# A four-helix minibinder on a PadR N-terminal domain

The target is the PadR N-terminal domain-containing transcription regulator from Hyphomonadaceae, in a sequence that may be a single domain of the protein. The binder is a minibinder of 64 residues. Structures and outcomes alike are computed, not measured: every statement about binding is a prediction that rests on a score of a modelled interface.

Target sequence: MRHGRGQGKGHGRGRGRRRPLDHGDLRLLILKLISEEPRHGYDLIREIEARTGGAYVPSPGVIYPALEALLDLGWVNAEAEGSRRSFSLTPEGEAELEAEHEAMERIETRLANLLESDRPEDPQDVRGAMWRLRHAVIEAVRSQPDDPNVRKAVADILADAQERIARLGDE

Starting design: PSEFAEELRRALESGDPEAVLEALKRFFEEEGDDDGYDFLWFLALFYTEEQIAALFDEAARRAR

The two are predicted to dock like this:
Amino acid sequence: MRHGRGQGKGHGRGRGRRRPLDHGDLRLLILKLISEEPRHGYDLIREIEARTGGAYVPSPGVIYPALEALLDLGWVNAEAEGSRRSFSLTPEGEAELEAEHEAMERIETRLANLLESDRPEDPQDVRGAMWRLRHAVIEAVRSQPDDPNVRKAVADILADAQERIARLGDE
Amino acid sequence: PSEFAEELRRALESGDPEAVLEALKRFFEEEGDDDGYDFLWFLALFYTEEQIAALFDEAARRAR
């Protein structure tokens, strides 16, 4: 299927940054996630991150155009929910998801493989270590949002880590 | 880090909500790349999940 848009299609910068899903597959994944329950756009980013263990975290510049395309196709509806939009599946979107059942199965298999590979016991896996650290920081800060001692403790730990890493270049 | 991530970081540190929305809007006006992951980390330090969802929807609205 040709999209006919990008002059740089297939010519991505930073090979380690290429998405594991093309635009069509991402659109199907979004439909699938919305079929499970209505979701906000940010929820989709977080859910994809969780299902891949951080191996794929799509940016809003990828997710929101995909949502607008699904709205234009009539496959999802958007409904105001306070200051946020909630997206839900239409009957046309349900039909499309069912029509692409085999493609969806392949996508789900790919996500499951990414999740398994994202928890290696490789001591040199700096990206994985950073991902785990970021989540620990967020969990600590959010679990006790009114306790300034938690933020102070986290900041002190990070400052110490920064200093130790910087000294690896000394000598 | 990408120029967009640095712009958002500066906006977050300024404490100016409009600067945050303006910096965030640029991620919606241009097709994002892998550097977007870093800015989500910064947002999570300043805002709740509900607040980030609202910021994204407002930024998307302004980018249209």

## How the starting design sits

Three stretches of the binder meet the target. In helix 2, the binder's F28 lies against the target's P60 and Y64. In helix 3, Y37 contacts V57, D38 forms a salt bridge with R134, W41 covers R134 and I138, and A44 also touches I138. Helix 4 carries the most contacts. Its E49 pairs with R46 and R142, while F56 reaches a largely nonpolar group made of Y42, I45, P60 and Y64. Further along, D57 meets R85, on a target strand that also holds R84. The target's surface here thus mixes greasy patches with many arginines, and the binder answers with aromatic and acidic side chains. Each design below is compared with the running best, which at first is this starting design.

## Helix 3 and the strand arginines

The variant with Y37F and D57K is predicted to lose a great deal of affinity for the target. The running best is unchanged. Y37 sits in helix 3 against the target's V57, and D57 sits in helix 4, where its side chain hydrogen-bonds to the backbone of R85. The model places neither new side chain reliably. A likely reason is charge, since K57 brings a positive group to a target strand that already carries R84 and R85. The pair does not show what Y37F does alone.

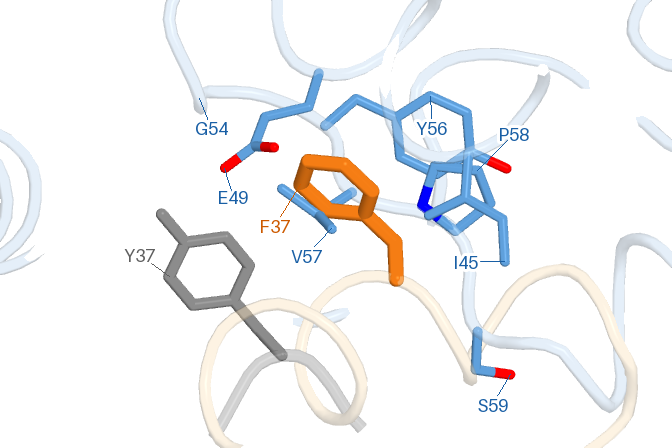
Y37F laid onto the earlier design's pose, with the old side chain in gray, the new one in orange and target residues, including V57 and P58, in blue. Each close-up shows one of several predicted models, with close polar atoms joined by dashes; the text follows the consensus of the predictions, so the two can differ.

Binding to the target is what is examined for the variant with G32T and W41F, and the predicted result is parity with the running best, which stays as it is. G32, in a loop, only grazes the target's S59 and V62, and T32 still grazes S59. In helix 3, W41 lies on R134 and I138; F41 keeps both and adds V137. Phenylalanine is smaller than tryptophan but still aromatic and nonpolar, which probably suffices here.

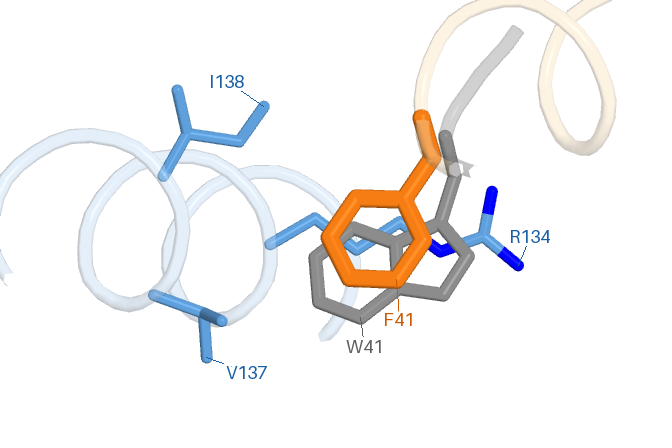
W41F beside the target's R134, V137 and I138.

The binder bearing E31R and D57N is predicted to engage the target far less tightly than the running best does, so neither mutation is kept. E31, in helix 2, comes only loosely near the target's G61, whereas D57 holds R85. No trustworthy position emerges for either replacement. Asparagine is close to aspartate in size but has no charge, so losing the negative group beside R85 may be what costs affinity, although E31R could contribute.

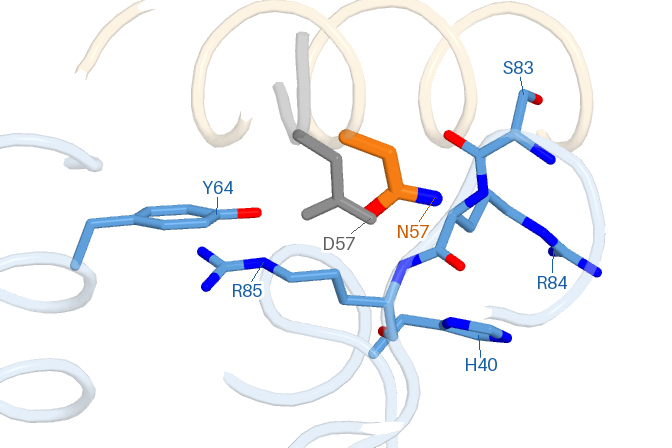
D57N laid onto the earlier design's pose, near the target's R84 and R85.

## The P60 patch and its neighbours

Let's talk about F28R and W41Y. Together they hurt predicted binding to the target badly, and the running best stands. F28 in helix 2 rests on the target's P60 and Y64, and W41 in helix 3 rests on R134 and I138. Where R28 and Y41 would go is uncertain in the model. Arginine puts a charge where a nonpolar ring met proline and tyrosine, a plausible source of the loss, but the two mutations are not separated.

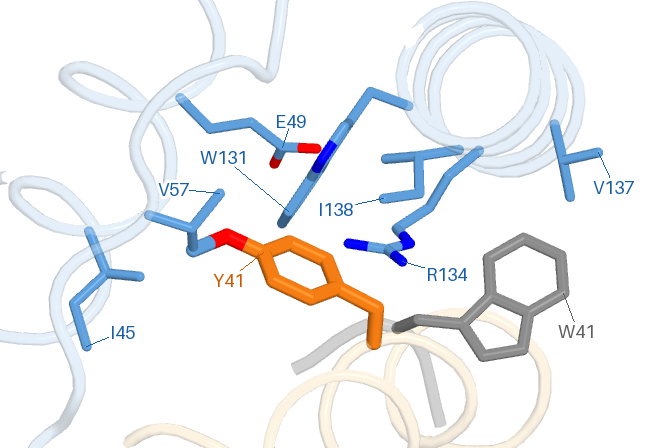
W41Y near the target's R134, V137 and I138.

The interface with the target after E31S is, by prediction, plausibly as stable as before, and the running best is retained. E31 lies at the edge of the contact in helix 2, loosely near G61 of the target, and S31 stays just as loosely near it. Elsewhere the binder's F27 gains a contact with P60. With so little touching the target at position 31, the exchange of a charged side chain for a small polar one probably has little to act on.

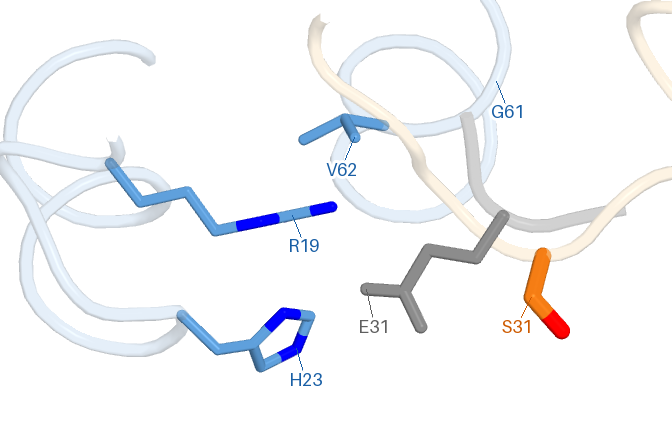
E31S near the target's G61 and V62.

The D57Q variant is predicted to lose affinity for the target, by a plain margin, and is set aside. This mutation stands alone, so the result belongs to position 57 in helix 4. D57 contacts R85 and hydrogen-bonds to its backbone; Q57 has no dependable placement. Glutamine is polar and can hydrogen-bond, yet it is uncharged. That suggests polarity is not enough beside R85 and that the negative charge matters.

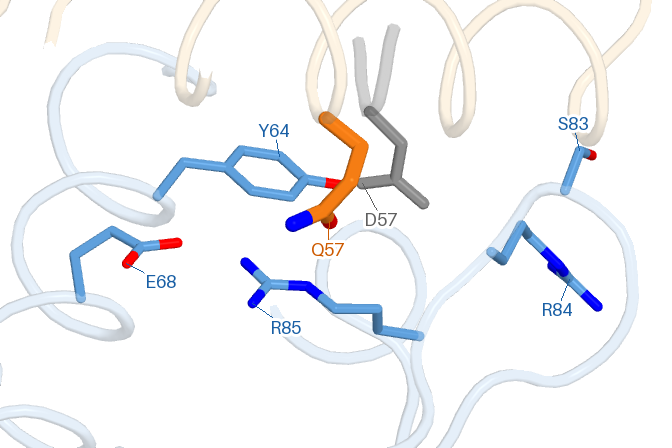
D57Q near the target's R84 and R85.

## The arginines beside Y42

Binding to the target is what is examined for the variant with E49L and D57Y, and the predicted result is a large loss relative to the running best, which remains in place. E49, near the start of helix 4, touches the target's Y42 and makes salt bridges with R46 and R142, while D57 serves R85 further along. Neither L49 nor Y57 can be placed with confidence. Both mutations remove a negative charge that faces arginine, which probably explains the loss, though not how it divides between them.

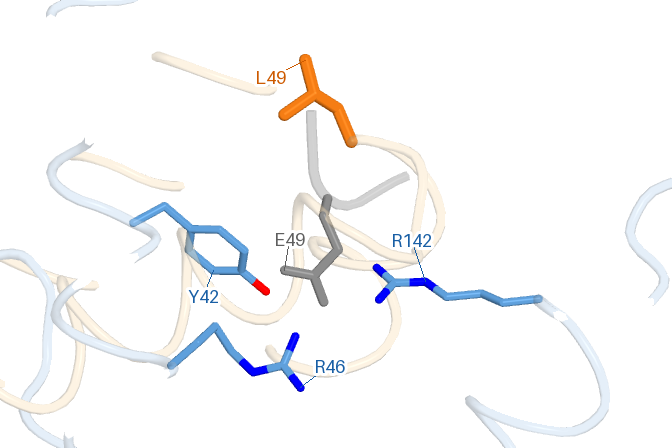
E49L laid onto the earlier design's pose, near the target's Y42, R46 and R142.

The binder bearing F28L is predicted to engage the target as tightly as the running best does, and the running best carries on without it. In helix 2, L28 keeps the contacts of F28 with the target's P60 and Y64. The binder's F27 gains P60, while F56 gives up Y42 and I45. Leucine is nonpolar like phenylalanine, so this patch seems to accept a greasy side chain without needing a ring.

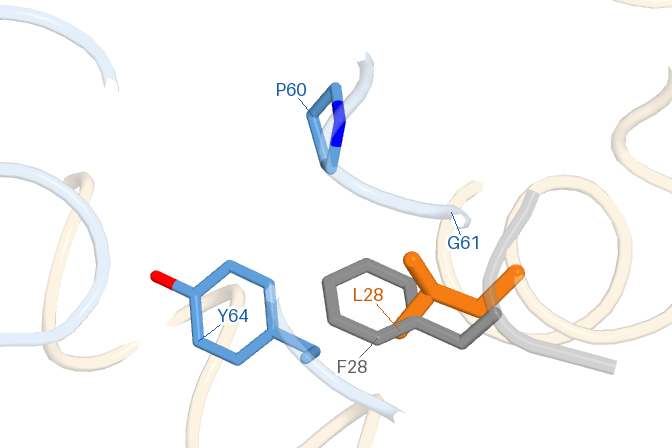
F28L near the target's P60, G61 and Y64.

Let's talk about Y37M and E49R. The pair hurts predicted binding to the target severely, and the running best is kept. Y37 touches the target's V57 from helix 3, and E49 holds R46 and R142 from helix 4. The model settles on no clear position for M37 or R49. Arginine at 49 would set like charge against like, the probable cause, while the share due to Y37M stays unknown.

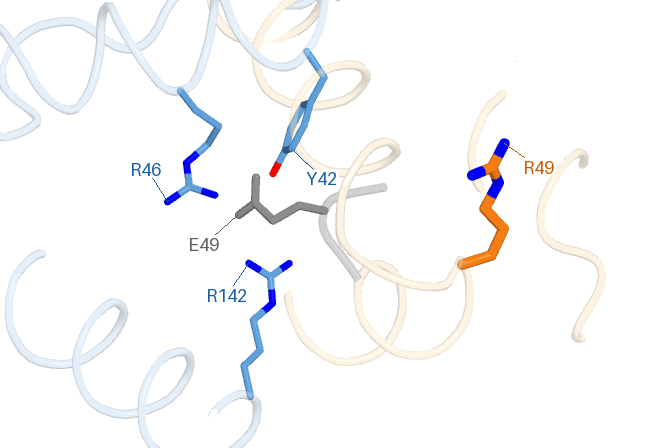
E49R laid onto the earlier design's pose, near the target's Y42, R46 and R142.

## The loop before helix 4

The interface with the target after Y47W and I52L is, by prediction, plausibly far less stable, so the running best does not change. Y47 sits in the loop between helices 3 and 4 and has no steady contact with the target. I52, in helix 4, lies on Y42. Neither replacement has a reliable placement. Isoleucine and leucine are both nonpolar and alike in size, so the contacts offer no ready explanation.

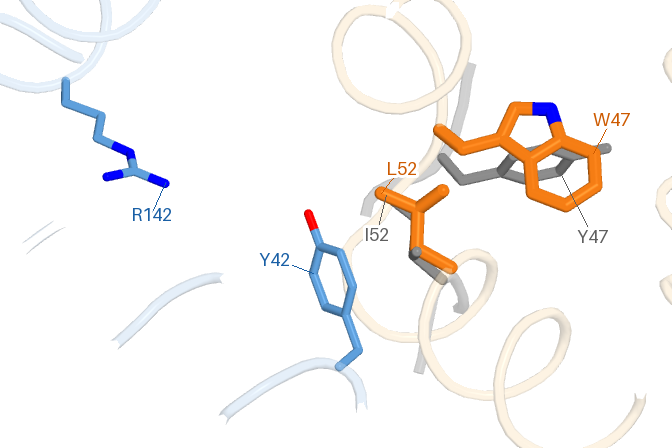
Y47W and I52L near the target's Y42 and R142.

The Y47W variant, with no second mutation, is predicted to lose much of its affinity for the target, and the running best holds. Y47W is therefore damaging by itself, and what I52L adds remains open. Y47 makes no steady contact with the target, and W47 is not confidently placed, so the contacts do not account for the result. One possibility is that the bulkier tryptophan disturbs the binder's own loop.

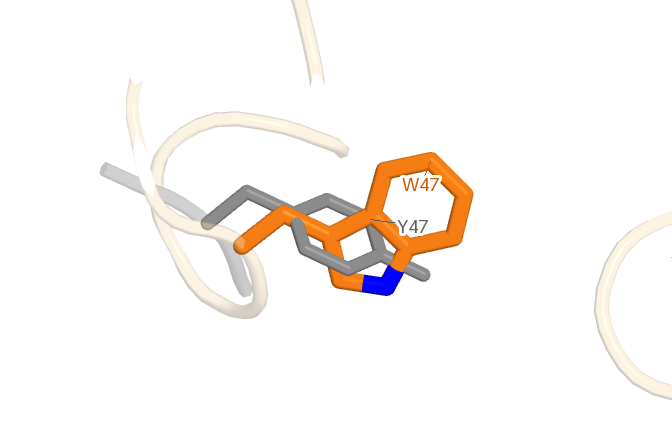
Y47W, with no target residue close enough to be drawn.

## Helix 4 between Y42 and R84

Binding to the target is what is examined for the A53D variant, and the predicted result is a gain over the running best. A53D is carried forward. In helix 4, A53 only touches the target's R84. D53 forms a salt bridge with R84, hydrogen-bonds to Y64 and to the backbone of G41 and Y42, and also touches Y42. The binder's F56 loses Y42 and I45 meanwhile. An acidic side chain plausibly suits this spot because it can satisfy both an arginine and nearby polar groups.

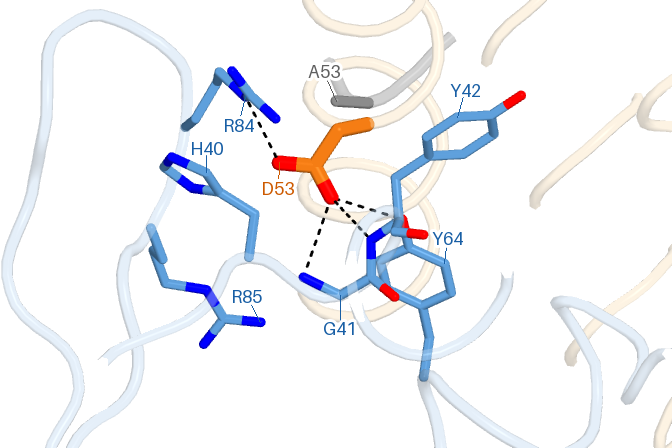
A53D near the target's G41, Y42, Y64 and R84.

The binder bearing E49D and A60V is predicted to engage the target far more tightly than the running best does, and both mutations join it. At this stage E49 pairs only with the target's R46; D49 pairs with R46 and R142 and still touches Y42. Near the end of helix 4, A60 merely grazes Y64 and E68, while the larger V60 rests on both. Kept charge at 49 and added nonpolar surface at 60 may each help, but their shares are unknown.

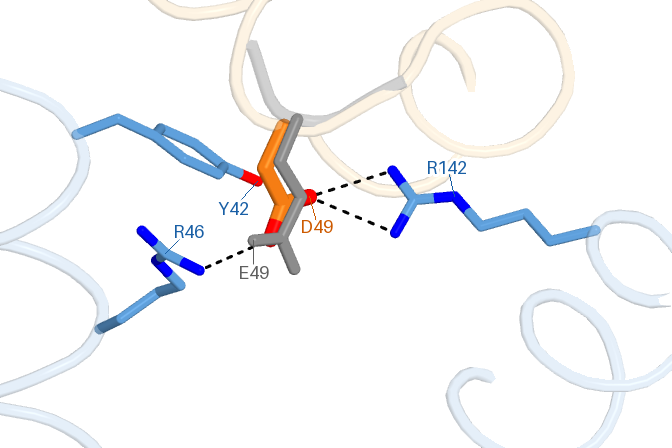
E49D near the target's Y42, R46 and R142.

Let's talk about E31D and D53A. Together they do not change predicted binding to the target, and the running best keeps E31 and D53. D31 comes loosely near the target's G61. A53 retains only the contact with R84, giving up the hydrogen bonds and the salt bridge of D53. The binder's E50 now pairs with R84, however, and this neighbouring negative charge may compensate. D53 thus looks helpful in one background and dispensable in another, unless E31D masks a cost.

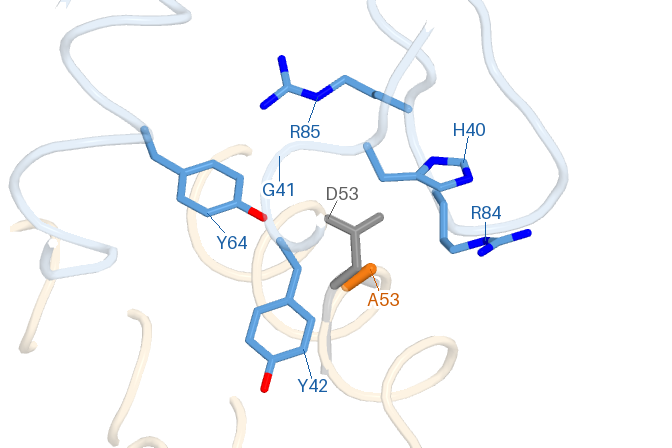
D53A near the target's G41, Y42, Y64 and R84.

## Helix 4 from end to end

The interface with the target after T48S is, by prediction, plausibly as stable as before, and T48 stays. This residue sits in the loop just ahead of helix 4 and only skims the target's R142, as S48 does too. Both side chains are small and carry a hydroxyl, so little changes.

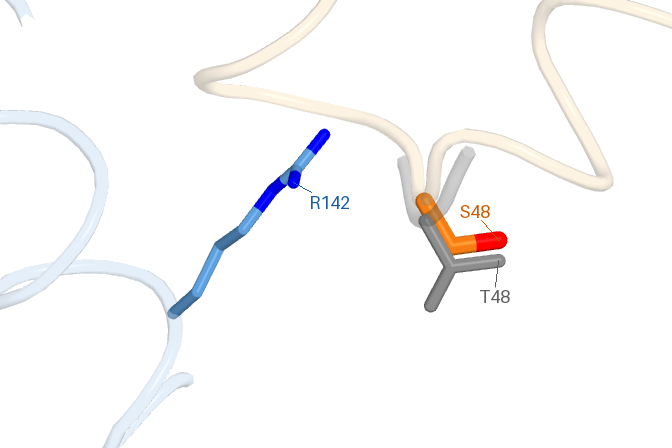
T48S near the target's R142.

The A54D variant is predicted to keep the affinity of the running best, which goes on with A54. In helix 4, A54 rests against the target's S83, and D54 hydrogen-bonds to that serine instead. One polar contact replaces one small nonpolar contact, and the two may simply balance.

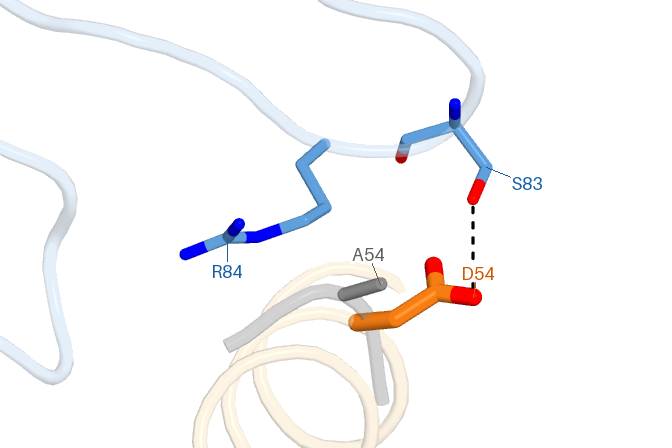
A54D near the target's S83 and R84.

Binding to the target is what is examined for the variant with D53W and F56V, and the predicted result is a large loss relative to the running best, which is unaltered. D53 holds R84, Y64 and the backbone of G41 and Y42; F56, one turn on in helix 4, covers Y42, P60 and Y64. The model commits to no position for W53 or V56. Tryptophan lacks the acid's charge and valine offers less nonpolar surface than phenylalanine, so either could be at fault.

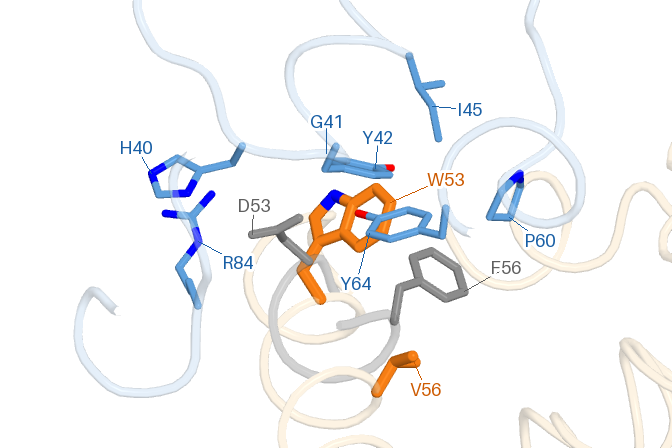
D53W and F56V laid onto the earlier design's pose, near the target's Y42, P60, Y64 and R84.

The binder bearing F46Y and D57E is predicted to engage the target more tightly than the running best does, and both mutations are adopted. F46, in helix 3, has no steady contact with the target, and neither has Y46. By now D57 has a salt bridge with R85 besides its hydrogen bond to that residue's backbone. E57 gives up the hydrogen bond, keeps the salt bridge and adds Y64. The longer acid plausibly reaches more of the target, but a contribution from F46Y cannot be excluded.

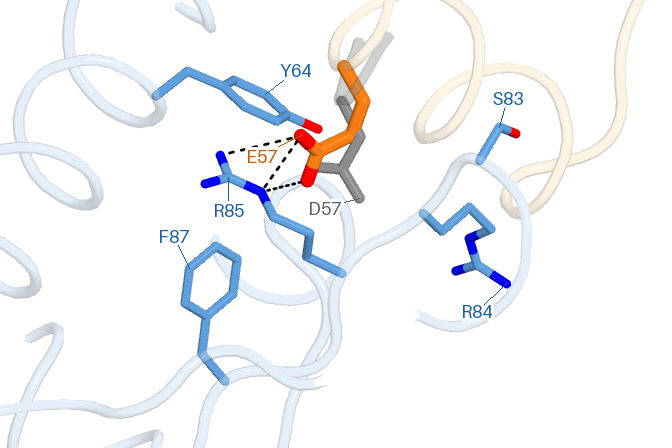
D57E near the target's Y64, R84 and R85.

## The finished interface

This last design is the overall best, and it is predicted to bind far more strongly than the starting design. It differs by F46Y, E49D, A53D, D57E and A60V.

Final design: PSEFAEELRRALESGDPEAVLEALKRFFEEEGDDDGYDFLWFLALYYTDEQIDALFEEAVRRAR

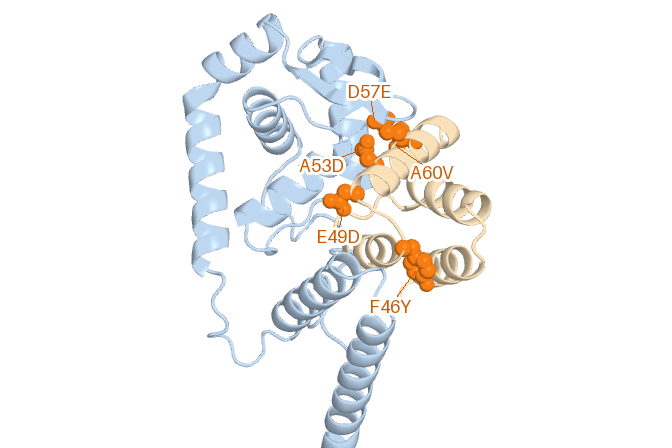
The whole final complex, with the target in pale blue, the binder in pale orange and the side chains that differ from the start as orange spheres.

## What this target wants from a binder

The predictions favor negative charge along helix 4, opposite the target's arginines. Position 49 should be acidic, to meet R46 and R142; leucine and arginine appear only in losing pairs. Position 57 should be acidic too, to meet R85. Glutamine alone costs affinity there, and lysine, asparagine and tyrosine all occur in designs that fare far worse. Glutamate looks at least as good as aspartate, though it was tested only alongside F46Y. Aspartate at 53 helps when added alone, yet its later removal, together with E31D, costs nothing visible.

Between these charges, the target's Y42, P60 and Y64 favor nonpolar side chains. Phenylalanine or leucine serves at 28, and arginine there is best avoided, although its test included W41Y. Phenylalanine at 56 is the safer choice over valine, and valine at 60 is promising; neither was tested alone. At 41, tryptophan or phenylalanine fits beside R134 and I138.

Positions 31, 48 and 54 tolerate the modest changes tried, so they offer little leverage. Position 47 is a warning of another kind: tryptophan there is predicted to be very harmful, even though the starting tyrosine has no steady contact with the target. A residue can matter to binding without visibly touching the partner.